Side chain replacements in a minibinder against an Azohydromonas protein

Our target is the sigma 54 modulation protein / S30EA ribosomal protein from Azohydromonas.

Here is the target's sequence: MEIRVHAACARAAALADHARRRLLYVLMPRRHQVQRIEVHLGDTRSRRGGREGYCKVQLQLLHAGVTTVVDVSKDLYDAIDRAVDHAGRLAAERLRGAPLAA

And here is the starting minibinder, 94 residues long: GYYLEIVLKRKDGTTKIVIFNEDKDILTNDGKPITAKEFKKILKEYKDADLFFLLFDENGNRVPKEDTGYGFKSVKDLSKMSDDELIKFLKKNQ

Predicted structure:
């Protein structure tokens, strides 16, 4: 299970470390079925002009293709936590329900 | 080619992602193509959600929000468009 983090924001190193720890915690039980994880961190703007952070997680799942999750929050740590938790739930659903008929 | 990720986020934190790729397909988060009509059904389910446009270039680099031309369209704004208007709006960076 390979994890790559691409950060285009301040405090990129700390945020990348946080994302890696969360991804390892949530996805380690499925490490043989998750080939690669790409994480993109950055900033965006809300309609009201406020600063928001985004976290995009792409999972390359063995025999189940790529699954993408994105979350947005004023707190980039919150966006990471929510995106990683969502990715974990989607991975569990895709890998549990996936037929082995191939 | 550019691709666009549309994030719908409800107040309870529930999110839905729709992708508009360089081939003009509207995709779910797992790569399944959907129609503009099906996308509008999602917009109805997320009528009170916040909407974000995240545009990425062919190298995977984020295009700054102010350079995308999508502005601050809401779920309601997109829901009012015809199928053809919606596709035309989504492809403005293609």
């Amino acid at each position: 299970m390979e994890i790559r983090v691409h950060a285009a924001c301040a405090r990129a190193a700390a945020l990348a470390d946080h994302a890696r720890r969360r991804l390892l915690y949530v996805l380690m039980p499925r490490r043989h079925q998750v080939q690669r994880i790409e994480v993109h961190l950055g900033d965006t703007r809300s309609r009201r002009g406020g600063r928001e952070g985004y976290c995009k997680v792409q999972l390359q799942l063995l025999h189940a293709g790529v699954t993408t999750v994105v979350d947005v929050s004023k707190d980039l740590y919150d966006a990471i936590d929510r995106a990683v938790d969502h990715a974990g739930r989607l991975a569990a659903e895709r890998l549990r329900g996936a037929p082995l008929a191939a | 080619g550019y691709y666009l990720e549309i994030v719908l986020k409800r107040k309870d934190g529930t999110t839905k992602i729709v992708i508009f790729n360089e081939d003009k397909d509207i995709l779910t988060n797992d790569g399944k193509p959907i129609t503009a009509k099906e996308f509008k059904k999602i917009l109805k389910e997320y009528k009170d959600a916040d909407l974000f446009f995240l545009l990425f270039d062919e190298n995977g680099n984020r295009v700054p929000k102010e350079d995308t031309g999508y502005g601050f369209k809401s779920v309601k704004d997109l829901s009012k468009m015809s199928d053809d208007e919606l596709i035309k709006f989504l492809k403005k960076n293609q």

Every structure and outcome we discuss comes from computation, not from measurement.

We begin with E5Q+L51E in the binder, which ranks worse than the starting design. On the first strand, E5 forms a salt bridge with the target's K56, whereas Q5 lies against the target's V70. On the fourth strand, E51 gains a salt bridge and backbone hydrogen bonding with the target's R47, where leucine has no steady partner. But the binder shifts, its V7 leaving the target's V70 and its K9 trading the target's D71 and V72 for E52. We cannot blame either replacement alone. The start remains the parent sequence, the best design so far, on which the next mutant is built.

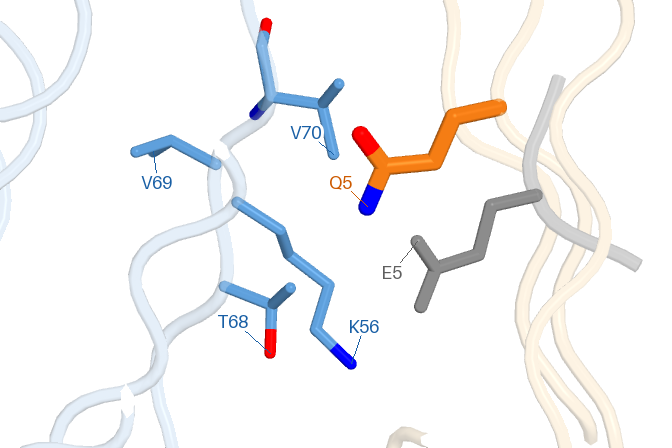
Here is E5Q, with the old side chain in gray, the new one in orange, and target residues K56, T68, V69 and V70 in blue. The close-ups each come from a single predicted structure, whose polar contacts are dashed; the description keeps to bonds found in a majority of the models.

Next comes R62P+F72Q, which is predicted to be very damaging. In the parent sequence, R62 hydrogen bonds to the target's T44 and D43 backbone and leans on its Y54, while F72 rests against the target's S46 and R47. Proline cannot donate those hydrogen bonds, and glutamine lacks a ring. Either loss could matter, but the mutant cannot be placed reliably on the target.

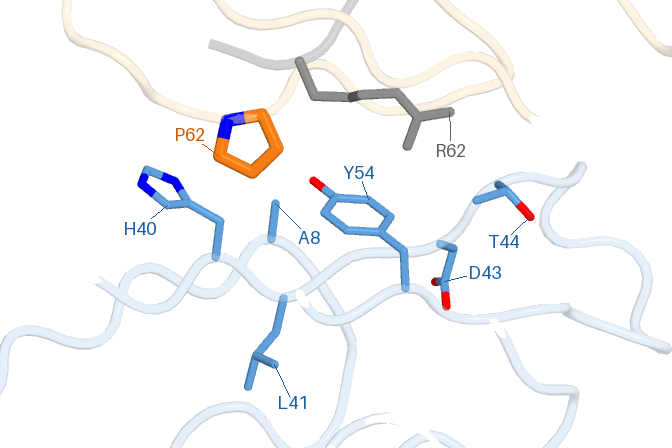
R62P is shown with the target's H40, D43, T44 and Y54.

The mutant D12S+N29R ranks far worse. Both positions lie in binder loops: D12 only grazes the target's R82, and N29 hydrogen bonds with the backbone of the target's T68. The pair adds positive charge, which might be unwelcome on an arginine-rich target, but without a dependable model of the complex that remains a guess.

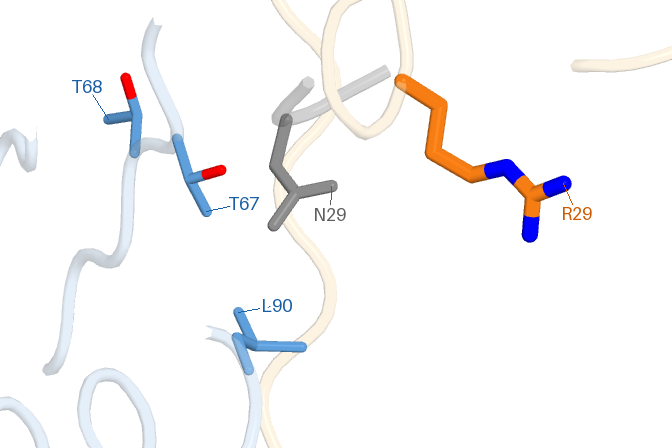
N29R is laid onto the parent sequence's pose, near the target's T67, T68 and L90.

Now take F72R alone, which is predicted to diminish binding. The binder's phenylalanine lies along S46 and R47 in a target loop, and no trustworthy arrangement emerges with arginine. That loop also carries R48, so a positive side chain may be repelled where a neutral ring can settle.

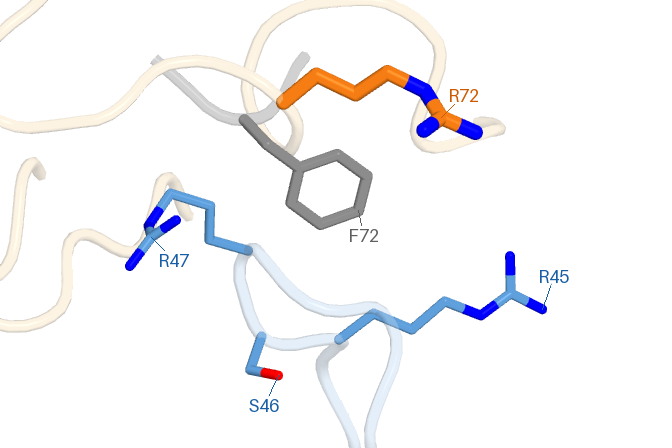
F72R appears beside target residues R45, S46 and R47.

On the binder's fourth strand, F52V is predicted to be strongly deleterious. F52 reaches both E52 and V72 of the target, and with valine the binder's placement becomes uncertain. Valine is still hydrophobic, but it is probably too short to cover the surface that the ring covers.

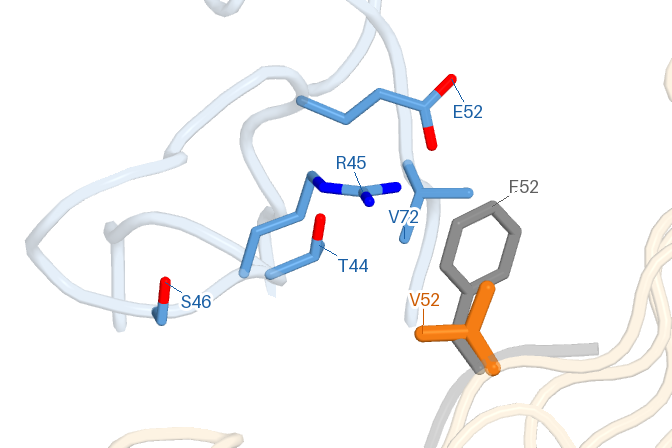
We see F52V among the target's T44, S46, E52 and V72.

F52I also ranks far worse than the parent sequence. Isoleucine offers one more carbon than valine to the patch around the target's E52 and V72, yet it gives no convincing complex either. This suggests that shape matters, and that a branched aliphatic group is a poor substitute for a flat ring.

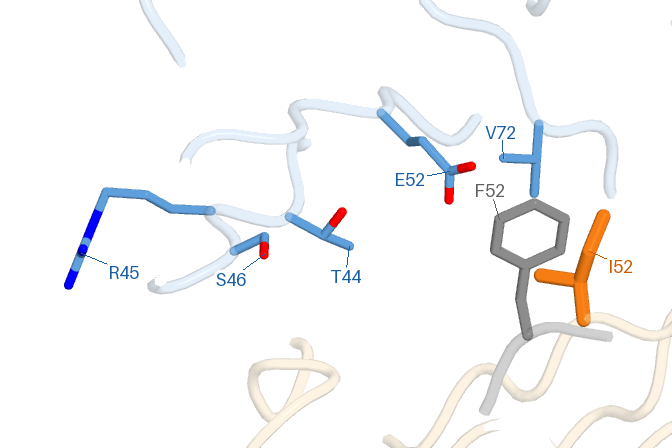
This view shows F52I with the target's T44, S46, E52 and V72.

With F52Q, binding is predicted to diminish sharply. Glutamine could in principle hydrogen bond to the target's E52, but it offers little nonpolar surface to the target's V72. The model is too uncertain to show new contacts, so we can only infer that the ring is being missed.

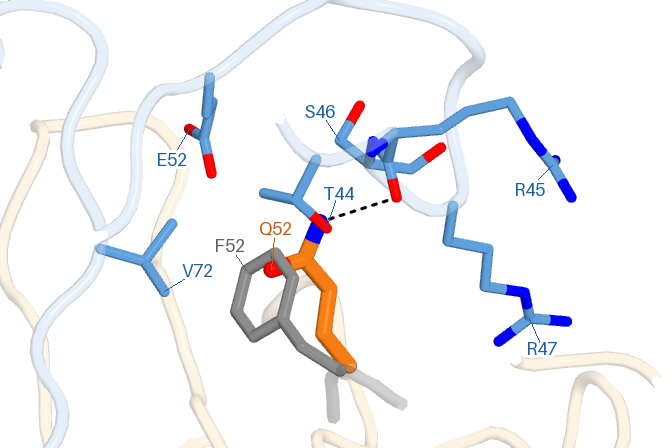
F52Q is drawn alongside target residues S46, R47, E52 and V72.

The pair I17Y+L54Q is predicted to be very harmful. In the parent sequence, I17 on the second strand touches the target's V70, and the loop residue L54 nestles against the target's T44 and Y54. One hydrophobic contact residue becomes bulkier and the other polar, and with no reliable structure we cannot separate their effects.

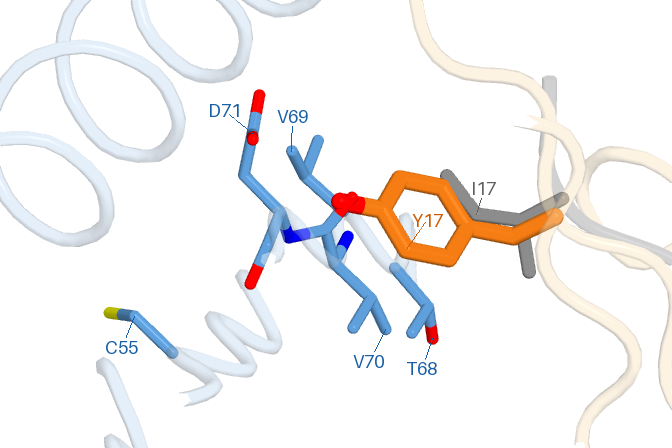
I17Y is overlaid on the parent sequence's pose, by the target's T68, V69, V70 and D71.

L54S, on its own, ranks far worse. Serine is small and polar, so it presumably leaves unfilled the space that leucine occupies against the target's T44 and Y54. Although the mutant's position is unresolved, this single replacement shows that binder position 54 is sensitive in itself.

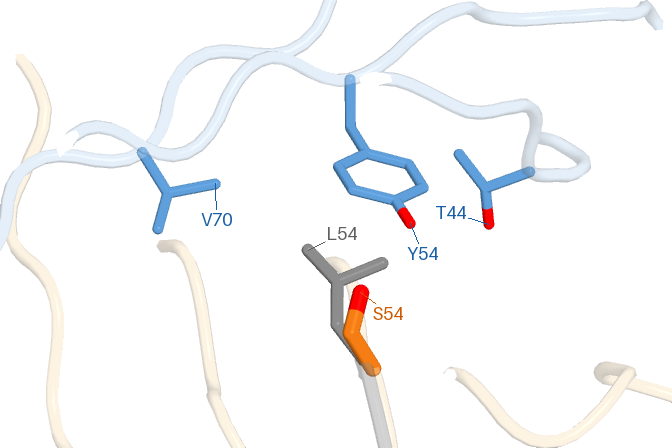
L54S is superimposed on the parent sequence's pose, with the target's T44, Y54 and V70.

Then we have T15H+L54F, predicted to be highly damaging. The binder gives up the threonine that hydrogen bonds to the target's H86 and puts a ring where leucine meets the target's T44 and Y54. No credible complex results. Position 54 may need leucine's size as well as its hydrophobicity, though the histidine could equally be responsible.

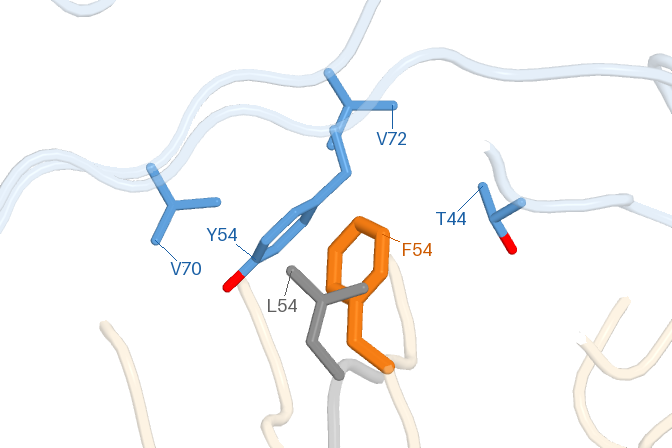
Target residues T44, Y54, V70 and V72 accompany L54F.

Back at position 52, F52W is predicted to be tolerated, ranking about level with the parent sequence. Tryptophan keeps the contacts with the target's E52 and V72 and adds a hydrogen bond to that glutamate. Set beside valine, isoleucine and glutamine, it suggests that an aromatic ring is what counts. The hydrogen bond brings no evident gain, and phenylalanine stays.

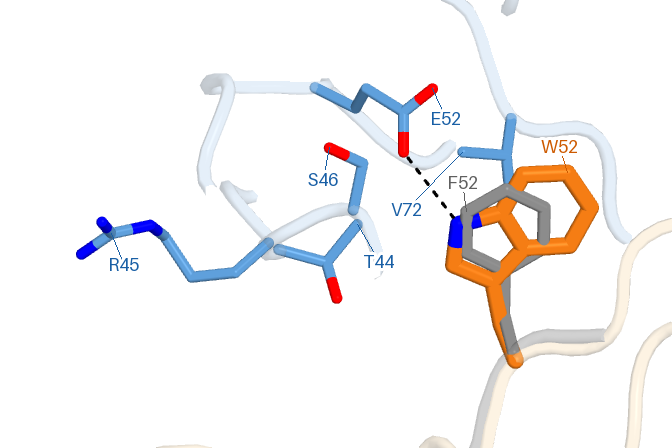
F52W is pictured with the target's T44, S46, E52 and V72.

The replacement F72M ranks worse. Methionine makes no lasting contact, where phenylalanine meets the target's S46 and R47. Elsewhere, the binder's F52 picks up the target's S46, while its N29 loses hydrogen bonding to the target's T68. A flexible chain seems to hold this target loop less well than a ring does.

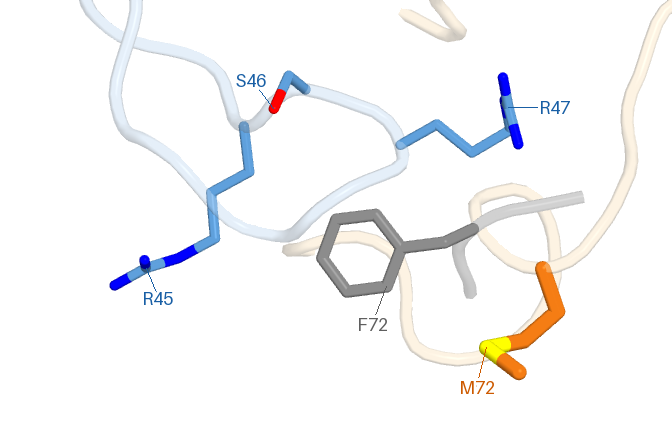
Here F72M is seen with R45, S46 and R47 of the target.

On the second strand, I17L is predicted to boost binding. Isoleucine touches the target's V70, and leucine reaches both V70 and T68. Moving the branch one carbon outward probably fits this target strand better. The mutant comes out ahead even though the binder's N29 lets go of the target's T68 and its F72 leaves the target's S46. I17L joins the parent sequence.

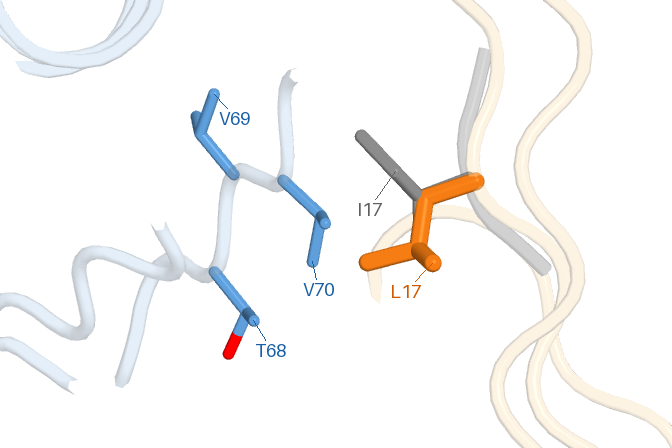
I17L appears with target residues T68, V69 and V70.

In a binder loop, G60N is predicted to be beneficial. Glycine, having no side chain, only brushes the target's H40. Asparagine rests against that histidine and hydrogen bonds to the target's H40, K56 and Q58. An amide can both donate and accept hydrogen bonds, which likely suits this polar patch of sheet. We carry G60N forward with I17L.

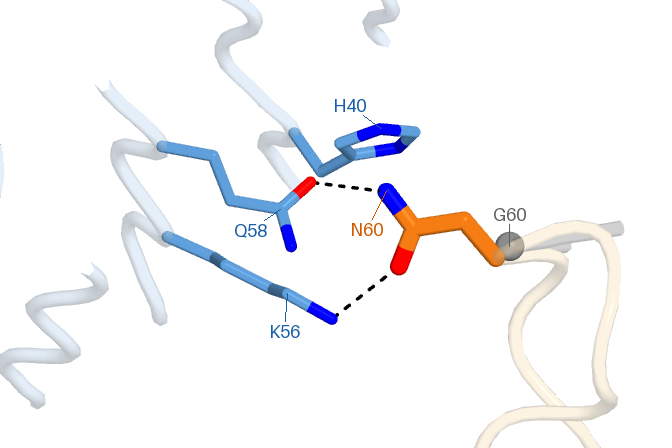
G60N is displayed with the target's H40, K56 and Q58.

The mutant E5F+N29S ranks better than this parent sequence. F5 gives up the salt bridge to the target's K56 but lies against both that lysine and T68, so the charge pair appears dispensable. S29 restores hydrogen bonding to the target's T68 backbone. Further away, the binder's D50 gains a salt bridge with the target's R48, and its F72 regains the target's S46. We cannot divide the credit, and both replacements are kept.

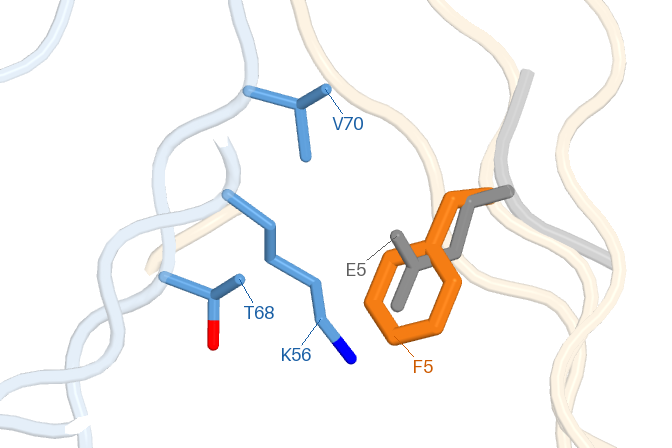
E5F is shown near K56, T68 and V70 of the target.

D30E is predicted to be neutral. In its binder loop, aspartate hydrogen bonds to the target's T67 and forms a salt bridge with R94 on a target helix. The longer glutamate still touches R94 but makes neither polar interaction, and the binder's F72 slips off the target's S46 and R47. The contacts do not explain why these losses cost so little. The parent sequence retains D30.

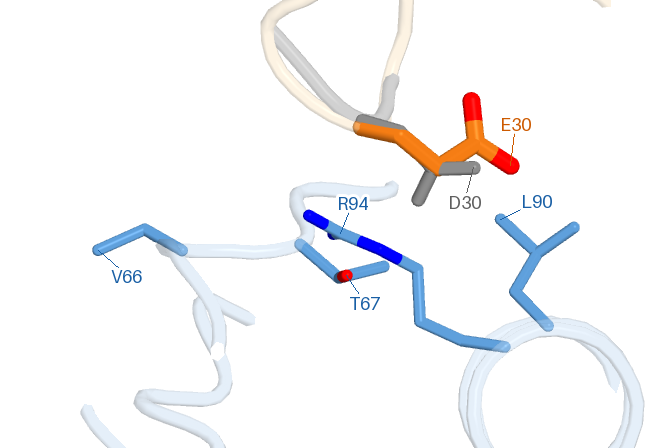
We see D30E with target residues V66, T67, L90 and R94.

Combining F52Q+R62P gives a mutant that ranks far worse. Q52 hydrogen bonds to the target's E52 but loses the ring's contacts with S46 and V72. P62 touches the target's R45 and Y54, without arginine's hydrogen bonds to D43 and T44. The binder's V7, T15 and L17 also lose contacts, and gains such as a salt bridge from its D67 to the target's R47 apparently do not compensate. Since F52Q alone is already very costly in the starting design, proline's share is unclear.

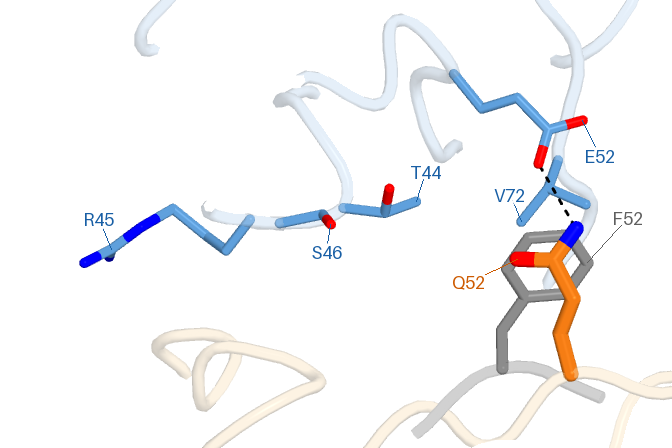
F52Q is drawn among the target's T44, R45, S46, E52 and V72.

Now consider F5P+F53V, which is predicted to be advantageous. P5 sits against the target's V70, where F5 meets K56 and T68, while binder position 53 only skims the target's T44 before and after. The binder shifts, and its Y3 now hydrogen bonds to the target's K56. Its K9 exchanges the target's D71 and V72 for a salt bridge with E52, and its T15 moves from the target's H86 to D71. Proline usually suits strands poorly, so the gain may come from this reseating, for which either replacement could be responsible. Both are kept.

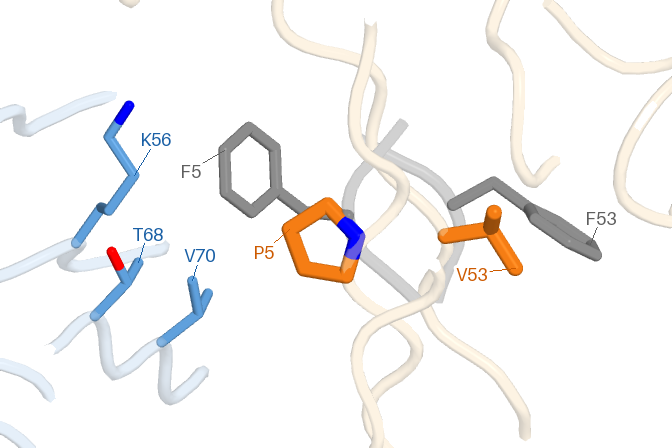
F5P+F53V is shown with target residues K56, T68 and V70.

The best design overall therefore carries E5P+I17L+N29S+F53V+G60N relative to the start. It ranks far better than the starting design, and its interface is predicted with confidence.

Its sequence is: GYYLPIVLKRKDGTTKLVIFNEDKDILTSDGKPITAKEFKKILKEYKDADLFVLLFDENNNRVPKEDTGYGFKSVKDLSKMSDDELIKFLKKNQ

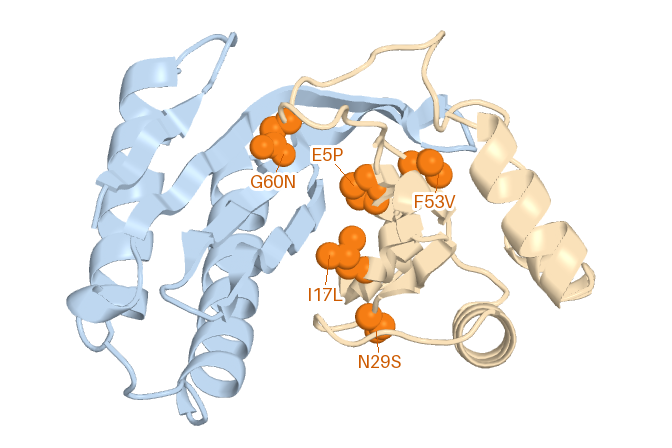
The whole final complex has the target in pale blue, the binder in pale orange, and side chains that differ from the start as orange spheres.

So what does this target want from a binder? The predictions favor hydrophobic cover for its exposed strands. That means an aromatic ring at binder position 52, phenylalanine or tryptophan, against the target's E52 and V72, and leucine at 54 against the target's T44 and Y54. They prefer leucine to isoleucine at binder position 17, over the target's V70, and phenylalanine at 72, alongside the target's R47.

Around those contacts, they favor polar partners, most clearly asparagine at binder position 60, near the target's Q58. Arginine at 62 keeps its hydrogen bonds to the target's D43 and T44 in the best design, although it is never replaced alone. The binder's P5, S29 and V53 are supported only in combinations, and position 30 accepts either acidic side chain.

The predictions argue against valine, isoleucine or glutamine at binder position 52, a small polar residue at 54, and arginine or methionine at 72. They also suggest judging any new hydrogen bond or salt bridge by the packing that is given up to make it.